# Fitting an antibody to a bacterial phosphoribosyltransferase domain protein

Let's begin with the starting design, an antibody Fv whose two chains sit across helices and loops of a bacterial phosphoribosyltransferase domain-containing protein. Every structure and outcome here is an in silico prediction, not a measurement.

The target: MAKTFDEVMERFRSIAFEDEFDMIVAIANGGIVPAGIINQRLQKEIHLLKINLRDEYQHPKYDQPKLLAPIDFDFRDKRILLVDDRIKTGSTIKLAKELMQEARMIKTFAVNGNADYALFDEACFKFPWIV

The starting design: VH: EVQLVQSGAEVKKPGASVKVSCKASGYTFTDYDIYWVRQAPGQGLEWIGEIDPEDGYTNFNEKFKSRATLTVDTSTSTAYLELSSLRSEDTAVYYCARDIVYMYWGQGTLVTVSS VL: DIQMTQSPSSLSASVGDRVTITCKASQNVYANLAWFQQKPGKAPKGLIYSATLLASGVPSRFSGSGSGTDFTLTISSLQPEDFATYYCQQSYSSSLTFGQGTKVEIK

The predicted pose of the binder on its target:
């Protein structure tokens, strides 16, 4: 089942942020588009965290998520909104939190899934920005 | 503040088992994995395995998979390594450490296996 | 298993020297590489994680670089307390492996 672009955008516009952030960290690649959209509201630096569970052909490659590039930003003592498109098992989020454990605060954002800030938390659906 | 305190030295005979404890304090025990590493006298570091205290998920070095057991007791914030069928080459200092960044290590437990 | 090969196996250096230790992985480990320092009779101490990130409380004279298969630990100006054995470790594969170690000694 798919959501319309308008339906998803209404949720981006209406979600209430109760925390303040110093930066947005997007889980690449799924988090890039959502991070860009939410940053129209937050106006913070966006950084990429390259963690992947799948190979270049979208097949499962690892039992656990893996870091694919050095972390090239300073997260120490920062308040971070960590953005991904889907959070199901949370294994990618757990790795990200371990790697950035010296941050002051990490709150999670998902388009769909279990997060501190979530637009939806339901069965898997196709995102409208997928081309 | 974060501390990992290990059980004391052990002397064992070949064929026996040993169980080393690692008591954690200063943080929420279930938030971070526990890693086990050993070092034979005059040798380098060797990874044994890891355990996630939240759900008990374990991952082992294949060398130890048939003889090693990793467990946790969340009520006491303690991780355990049990190594069975001991041989003289298992003589080593055994360490526990917290999570993938390895910032916190136990003091080590010397296990000596001799006839 | 991914083999981690350190170079050199040992070196002699003076206080104030720039020291470079390399670690080569037999397969691409991306940025999943840590560096440790160990002094005799002590537990190892984490220095660098994720190839380039300095662990809290580690002096800024330590730095890490590289990704993929080739990694470097650099001590910009060696101090008396830096004479130790250094290890790299990959965490990319399900079976984590250490390098064989590099002993840094007083010249």
């Amino acid at each position: 089942m798919a959501k319309t672009f308008d339906e998803v955008m209404e949720r981006f516009r209406s979600i209430a942020f109760e925390d303040e952030f110093d930066m947005i960290v997007a889980i690449a690649n799924g988090g890039i588009v959502p991070a860009g959209i939410i940053n129209q509201r937050l106006q913070k630096e966006i950084h990429l965290l390259k963690i992947n569970l799948r190979d270049e052909y979208q097949h499962p490659k690892y039992d656990q998520p893996k870091l694919l590039a050095p972390i090239d930003f300073d997260f120490r003592d920062k308040r971070i909104l960590l953005v991904d498109d889907r959070i199901k098992t949370g294994s990618t989020i757990k790795l990200a939190k371990e790697l950035m454990q010296e941050a002051r605060m990490i709150k999670t954002f998902a388009v769909n899934g279990n997060a501190d800030y979530a637009l939806f938390d339901e069965a898997c659906f196709k995102f409208p920005w997928i081309v | 503040e974060v501390q990992l305190v290990q059980s004391g030295a052990e002397v064992k005979k070949p064929g026996a088992s040993v169980k080393v404890s690692c008591k954690a304090s200063g943080y929420t025990f279930t938030d971070y994995d526990i890693y086990w590493v050993r070092q034979a006298p005059g040798q380098g570091l060797e990874w044994i395995g890891e355990i996630d205290p939240e759900d008990g998920y374990t991952n082992f070095n294949e060398k130890f998979k048939s003889r090693a057991t990793l467990t946790v007791d969340t009520s006491t914030s303690t991780a355990y390594l049990e190594l069975s069928s001991l041989r003289s080459e298992d003589t080593a200092v055994y360490y526990c450490a917290r999570d993938i960044v390895y910032m916190y290590w136990g003091q080590g437990t010397l296990v000596t296996v001799s006839s | 298993d991914i083999q981690m090969t350190q170079s050199p196996s040992s070196l002699s250096a003076s206080v104030g020297d720039r020291v470079t230790i390399t670690c080569k992985a037999s397969q691409n480990v991306y940025a999943n590489l840590a560096w440790f320092q160990q002094k005799p009779g002590k537990a190892p101490k984490g220095l660098i994680y994720s190839a380039t990130l300095l662990a809290s409380g580690v002096p800024s004279r330590f730095s890490g670089s590289g990704s993929g298969t080739d990694f470097t630990l650099t001590i910009s100006s060696l101090q008396p307390e830096d004479f130790a054995t250094y290890y790299c470790q990959q965490s990319y594969s399900s079976s984590l492996t250490f390098g064989q170690g590099t002993k840094v000694e007083i010249k």

Numbering is sequential along each chain. The heavy chain meets the target around helical Lys94 and Glu98 and nearby Gln101 and Glu102. The light chain follows the target's loop from Lys66 to Ile71 and reaches Phe75, Arg76 and Glu102. We compare each candidate with the working design, the best so far.

## Candidate 1

We put tyrosine in place of heavy-chain Asp31, tryptophan in place of heavy-chain Asp52, and threonine in place of light-chain Ser50. Asp52 forms a salt bridge with target Lys94; the others only graze the target.

The predicted effect on binding is neutral, so we keep the start. The bridge disappears, while Thr50 rests against target Leu67, perhaps offsetting that loss.

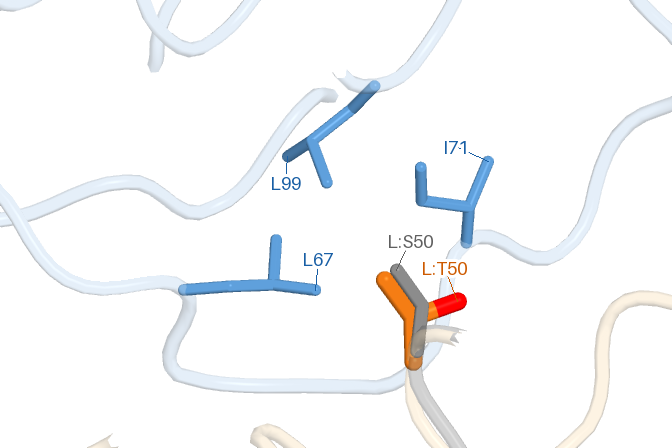
Threonine in place of light-chain Ser50 near target Leu67, Ile71 and Leu99, with old side chain gray, new orange and target blue. Each close-up shows one of several predicted models, with close polar atoms joined by dashes; the text counts only contacts that most of the models share.

## Candidate 2

Now try lysine in place of heavy-chain Tyr102, which has no lasting target contact, and proline in place of light-chain Ser56, which hydrogen-bonds to target Glu102.

Predicted binding is better than the working design's, and both mutations carry forward. Pro56 lies against Glu102, while Lys102 stays clear of the target. These contacts don't explain the gain.

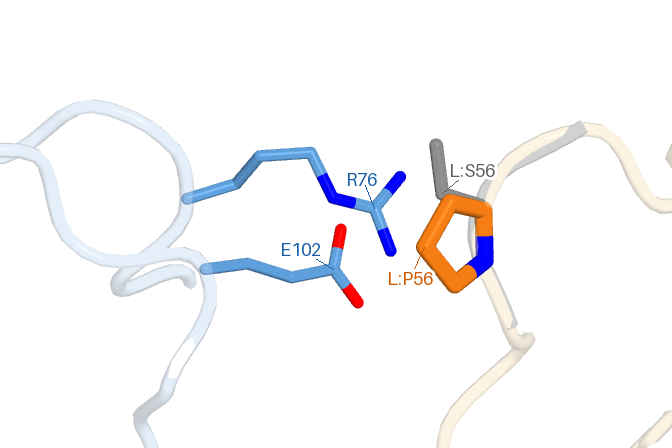
Proline in place of light-chain Ser56, with target Arg76 and Glu102.

## Candidate 3

On the heavy chain, we take phenylalanine in place of Tyr32, which leans on target Glu98, and tryptophan in place of Tyr57, which brushes target Tyr62 and Gln64.

Predicted affinity is maintained, and neither is adopted. Phe32 still meets Glu98, suggesting the ring suffices without its hydroxyl. Trp57 settles against Gln64, with no net benefit.

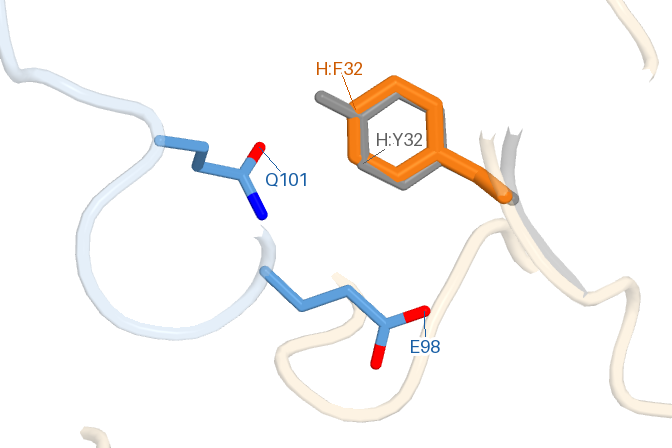
Phenylalanine in place of heavy-chain Tyr32, with target Glu98 and Gln101.

## Candidate 4

On the light chain, we try glutamate in place of Tyr30, which covers target Leu68, and tryptophan in place of Leu54, whose backbone hydrogen-bonds to target Arg76.

The computed effect on binding is negative, so we drop both. Those contacts survive, but light-chain Tyr49 loses its hydrogen bond to target Glu102, and light-chain Ser91 its backbone bond to target Lys66. A charge may suit leucine poorly, or the bulky tryptophan may shift the fit.

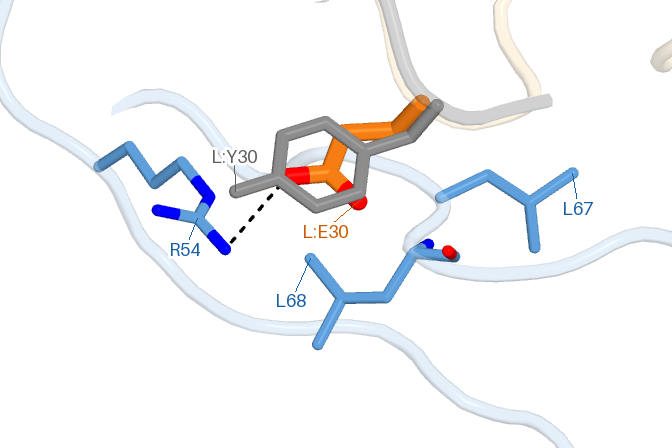
Glutamate in place of light-chain Tyr30, with target Arg54, Leu67 and Leu68.

## Candidate 5

Next comes threonine in place of heavy-chain Asp52, partner of target Lys94. On the light chain, we add glycine in place of framework Tyr49, which contacts target Phe75 and Glu102, and glutamine in place of Leu53, which lies against target Ile71 and Phe75.

Modelled binding is worse than the working design's, and we move on. Gln53 keeps its neighbours and hydrogen-bonds to the Ile71 backbone, and light-chain Ser67 meets target Pro70. But the salt bridge goes and Gly49 loses touch, which probably outweighs those gains.

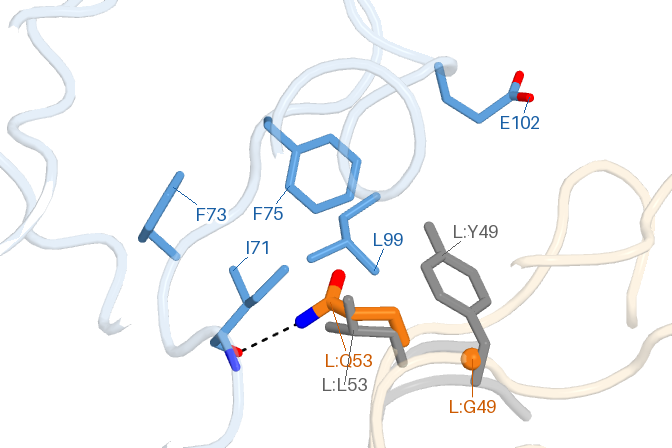
Light-chain glutamine in place of Leu53 and glycine in place of Tyr49, with target Ile71, Phe75 and Glu102.

## Candidate 6

Consider leucine in place of light-chain Tyr49, which rests on target Phe75 and hydrogen-bonds to target Glu102, with arginine in place of light-chain Leu54, backbone partner of target Arg76.

Predicted affinity decreases, so neither stays. Arg54 preserves the backbone bond, but Leu49 makes no lasting contact. Tyrosine's reach and hydroxyl seem useful here, though a positive charge near Arg76 could also hurt.

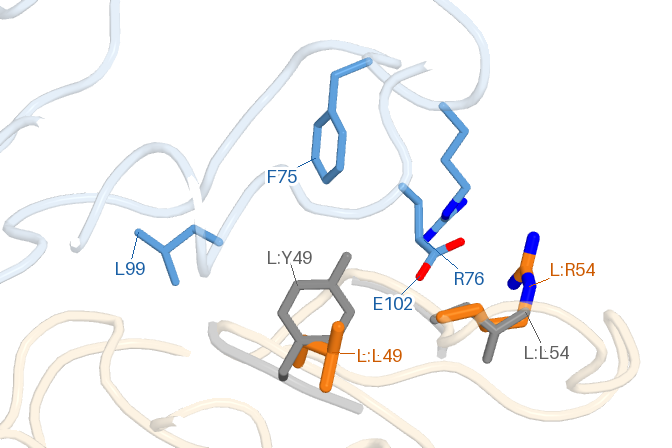
Light-chain leucine in place of Tyr49 and arginine in place of Leu54, with target Phe75, Arg76 and Glu102.

## Candidate 7

Here we have leucine in place of heavy-chain Asp99, which touches target Glu98 and hydrogen-bonds to target Gln101. On the light chain come lysine in place of Tyr30, over target Leu68, and tyrosine in place of Ala31, nestled against target Leu67, Ala69 and Pro70.

The predicted effect on binding is strongly negative, and we discard the set. The model cannot place this antibody reliably. Crowding at position 31 is plausible, as is the loss of aspartate's hydrogen bond.

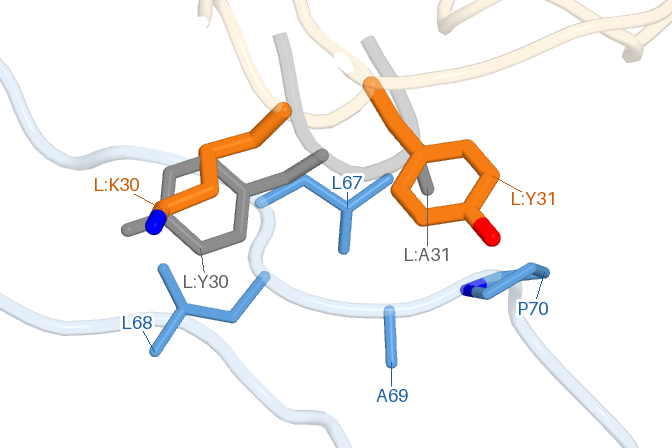
Light-chain tyrosine in place of Ala31 and lysine in place of Tyr30, with target Leu67 through Pro70.

## Candidate 8

The light chain receives glycine in place of Ser50, asparagine in place of Pro56, and asparagine in place of Ser94. Pro56 rests on target Glu102; Ser50 skims the target around Leu67, and Ser94 around Glu56.

Computed binding is better than the working design's, and we keep all three. Gly50 and Asn94 make only glancing contact. Asn56 stays against Glu102 and adds a backbone hydrogen bond to it. That may help, since proline has no backbone NH to donate, but credit belongs to the set.

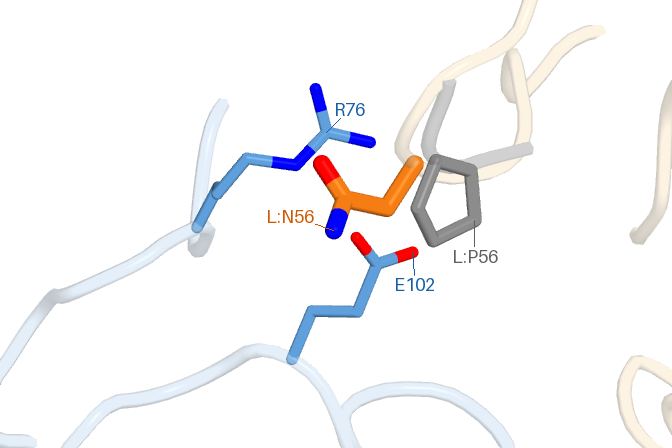
Asparagine in place of light-chain Pro56, with target Arg76 and Glu102.

## Candidate 9

Take phenylalanine in place of heavy-chain Asp33, which bridges to target Lys94 but sits near like-charged Glu98. Add lysine in place of light-chain Tyr30, over target Leu68, and methionine in place of light-chain Asn32, which hydrogen-bonds to the target's Leu67 backbone.

Expected affinity decreases, so the working design stands. Salt bridges form from Lys30 to target Glu56 and from heavy-chain Glu54 to Lys94, and light-chain Ala31 gains a backbone bond with Leu67. Yet Phe33 and Met32 merely pack, and heavy-chain Ile100 leaves Glu98. The original polar pairings may be worth more than their replacements.

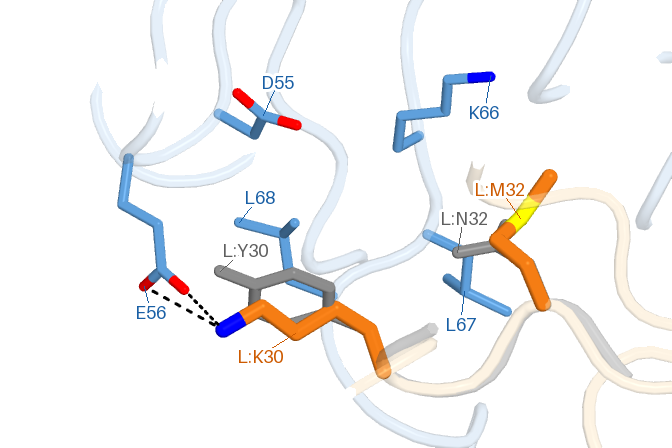
Light-chain lysine in place of Tyr30 and methionine in place of Asn32, with target Glu56, Lys66, Leu67 and Leu68.

## Candidate 10

We pair asparagine in place of heavy-chain Tyr104, which grazes target Gln101, with arginine in place of light-chain Asn32, which rests on target Leu67 and bonds to its backbone.

The modelled effect on binding is sharply negative, and both are dropped. No dependable arrangement emerges. Long, charged arginine may not fit where a compact amide meets backbone, though the heavy-chain mutation could contribute.

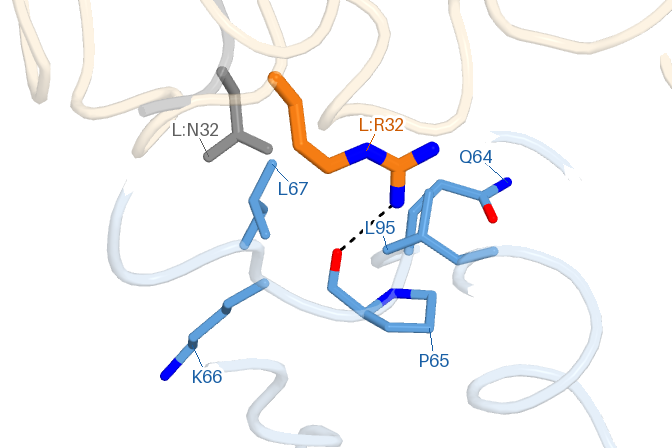
Arginine in place of light-chain Asn32, with target Lys66, Leu67 and Leu95.

## Candidate 11

Now it's histidine in place of heavy-chain Tyr104 and aspartate in place of light-chain Asn94. The old residues lightly touch target Gln101 and Gln64, respectively.

Predicted binding is on par with the working design, which we retain. His104 still grazes Gln101, Asp94 forms a salt bridge with target Arg54, and heavy-chain Asp33 no longer sits close to target Glu98. Perhaps the new bridge barely repays the water its charges give up.

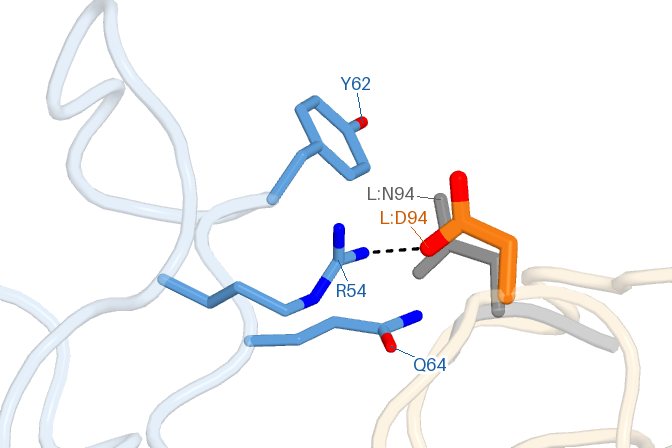
Aspartate in place of light-chain Asn94, with target Arg54, Tyr62 and Gln64.

## Candidate 12

In the light chain's second binding loop, we try valine in place of Ala51, which has no stable target contact, and proline in place of Ala55, which skims target Arg76 and Glu102.

Predicted affinity increases, and both join the working design. Val51 reaches target Pro70, and light-chain Ala31 gains a backbone-to-backbone bond with target Leu67, although light-chain Asn56 stops packing against Glu102. Valine plausibly adds hydrophobic contact, while Pro55, still only skimming the target, may stiffen the loop.

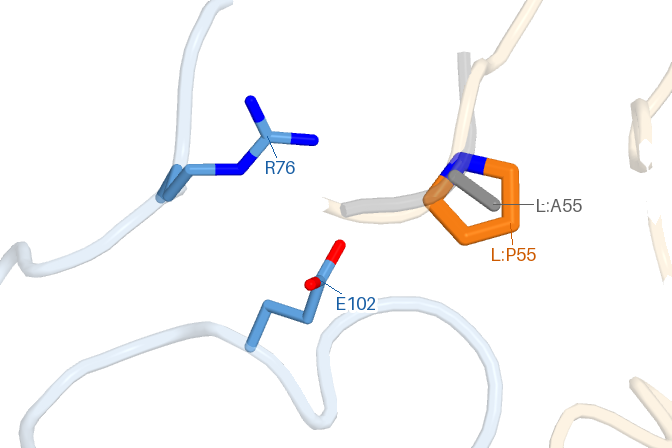
Proline in place of light-chain Ala55, with target Arg76 and Glu102.

## Candidate 13

Staying on the light chain, we test glutamine in place of Leu54 and histidine in place of Asn56. Their backbones hydrogen-bond to target Arg76 and Glu102, respectively.

The expected effect on binding is neutral, so nothing carries forward. Both bonds persist, though light-chain Tyr92 stops leaning on target Arg54. Bonds made through the backbone presumably allow some freedom of side chain.

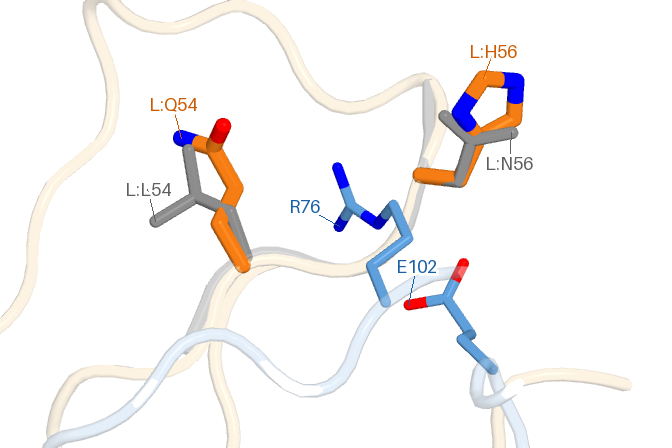
Light-chain glutamine in place of Leu54 and histidine in place of Asn56, with target Arg76 and Glu102.

## Candidate 14

We put proline in place of heavy-chain Val101, which lies against target Leu99. The light chain takes glycine in place of Asn32, partner of target Leu67, and isoleucine in place of Tyr92, which packs against and hydrogen-bonds to target Arg54 and Lys66.

Modelled binding is far worse than the working design's, and we keep none. Pro101 moves onto target Gln101, Gly32 hardly reaches Leu67, and Ile92 retains only packing against Lys66. Heavy-chain Asp99 loses its bond to Gln101 and sits close to like-charged target Glu98. Losses across both chains probably add up.

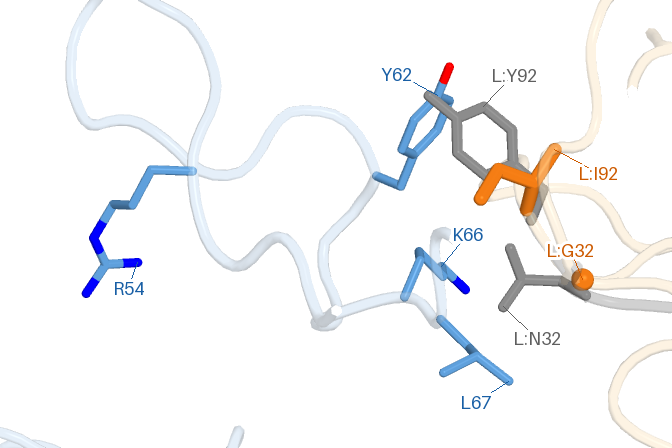
Light-chain isoleucine in place of Tyr92 and glycine in place of Asn32, with target Arg54, Lys66 and Leu67.

## Candidate 15

Picture phenylalanine in place of light-chain Tyr30, over target Leu68, and tyrosine in place of light-chain Asn94, which brushes target Gln64.

Computed affinity is maintained, and the working design stays. Phe30 still covers Leu68, suggesting an aromatic ring is enough. Tyr94 settles against Gln64, while light-chain Tyr92 loses its packing against target Arg54, possibly an even trade.

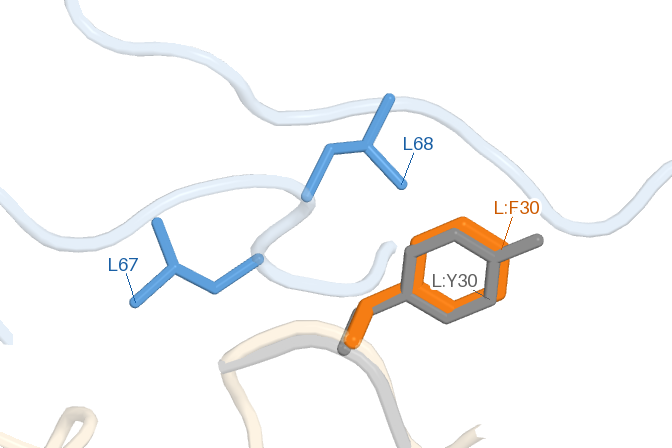
Phenylalanine in place of light-chain Tyr30, with target Leu67 and Leu68.

## Candidate 16

We combine threonine in place of heavy-chain Arg98, which hydrogen-bonds to target Gln101, with tryptophan in place of light-chain Val51, which touches target Pro70.

The predicted effect on binding is strongly negative, so both are dropped. Thr98 loses contact, probably being too short. Trp51 still meets Pro70 but may be too bulky; we cannot separate the two.

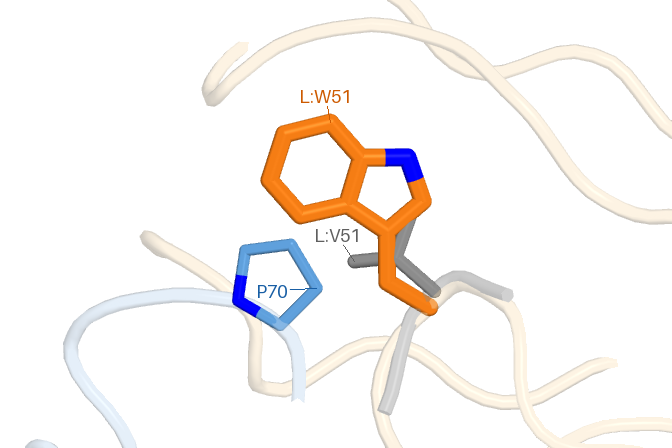
Tryptophan in place of light-chain Val51, with target Pro70.

## What this target wants

The best design overall is candidate 12, with a confidently modelled interface and predicted binding far better than the start's. It carries heavy-chain Lys102 and light-chain Gly50, Val51, Pro55, Asn56 and Asn94.

Its sequence: VH: EVQLVQSGAEVKKPGASVKVSCKASGYTFTDYDIYWVRQAPGQGLEWIGEIDPEDGYTNFNEKFKSRATLTVDTSTSTAYLELSSLRSEDTAVYYCARDIVKMYWGQGTLVTVSS VL: DIQMTQSPSSLSASVGDRVTITCKASQNVYANLAWFQQKPGKAPKGLIYGVTLLPNGVPSRFSGSGSGTDFTLTISSLQPEDFATYYCQQSYSNSLTFGQGTKVEIK

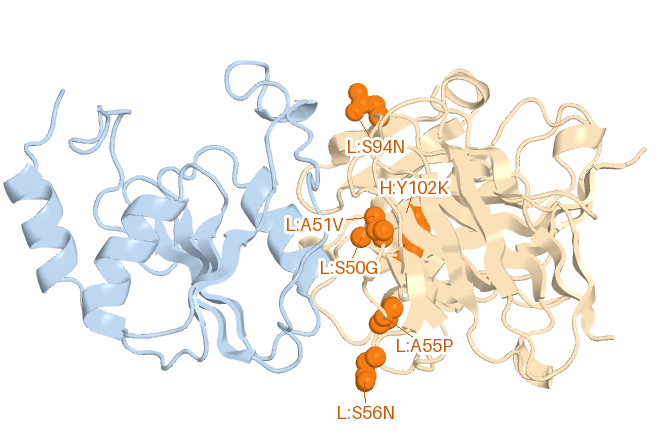
The final complex, target pale blue and antibody pale orange, with side chains that differ from the start as orange spheres.

Every candidate combines mutations, so our lessons are inferences. Along the target's Lys66 to Pro70 loop, the predictions favor a close light-chain fit: an aromatic at 30, a small residue at 31, asparagine at 32 to bond with backbone, a modest hydrophobe at 51, and tyrosine at 92 for target Arg54 and Lys66.

Further along, they favor light-chain Leu53 against target Ile71 and Phe75, and backbone bonds from light-chain 54 and 56 to target Arg76 and Glu102. They also favor keeping light-chain Tyr49, which ends up against target Leu99, hydrogen-bonded to its backbone.

On the heavy chain, they favor Asp33 and Asp52 facing target Lys94, though Asp52 is replaced once without net cost. They likewise favor an aromatic at 32 against target Glu98, Arg98 and Asp99 bonding to target Gln101, and Val101 on target Leu99.

The predictions lean against bulk at light-chain 31 or 51, charge at light-chain 30 or 32, and shortening the side chains that reach across to make hydrogen bonds. And don't count on a new salt bridge to make up for disturbing that fit.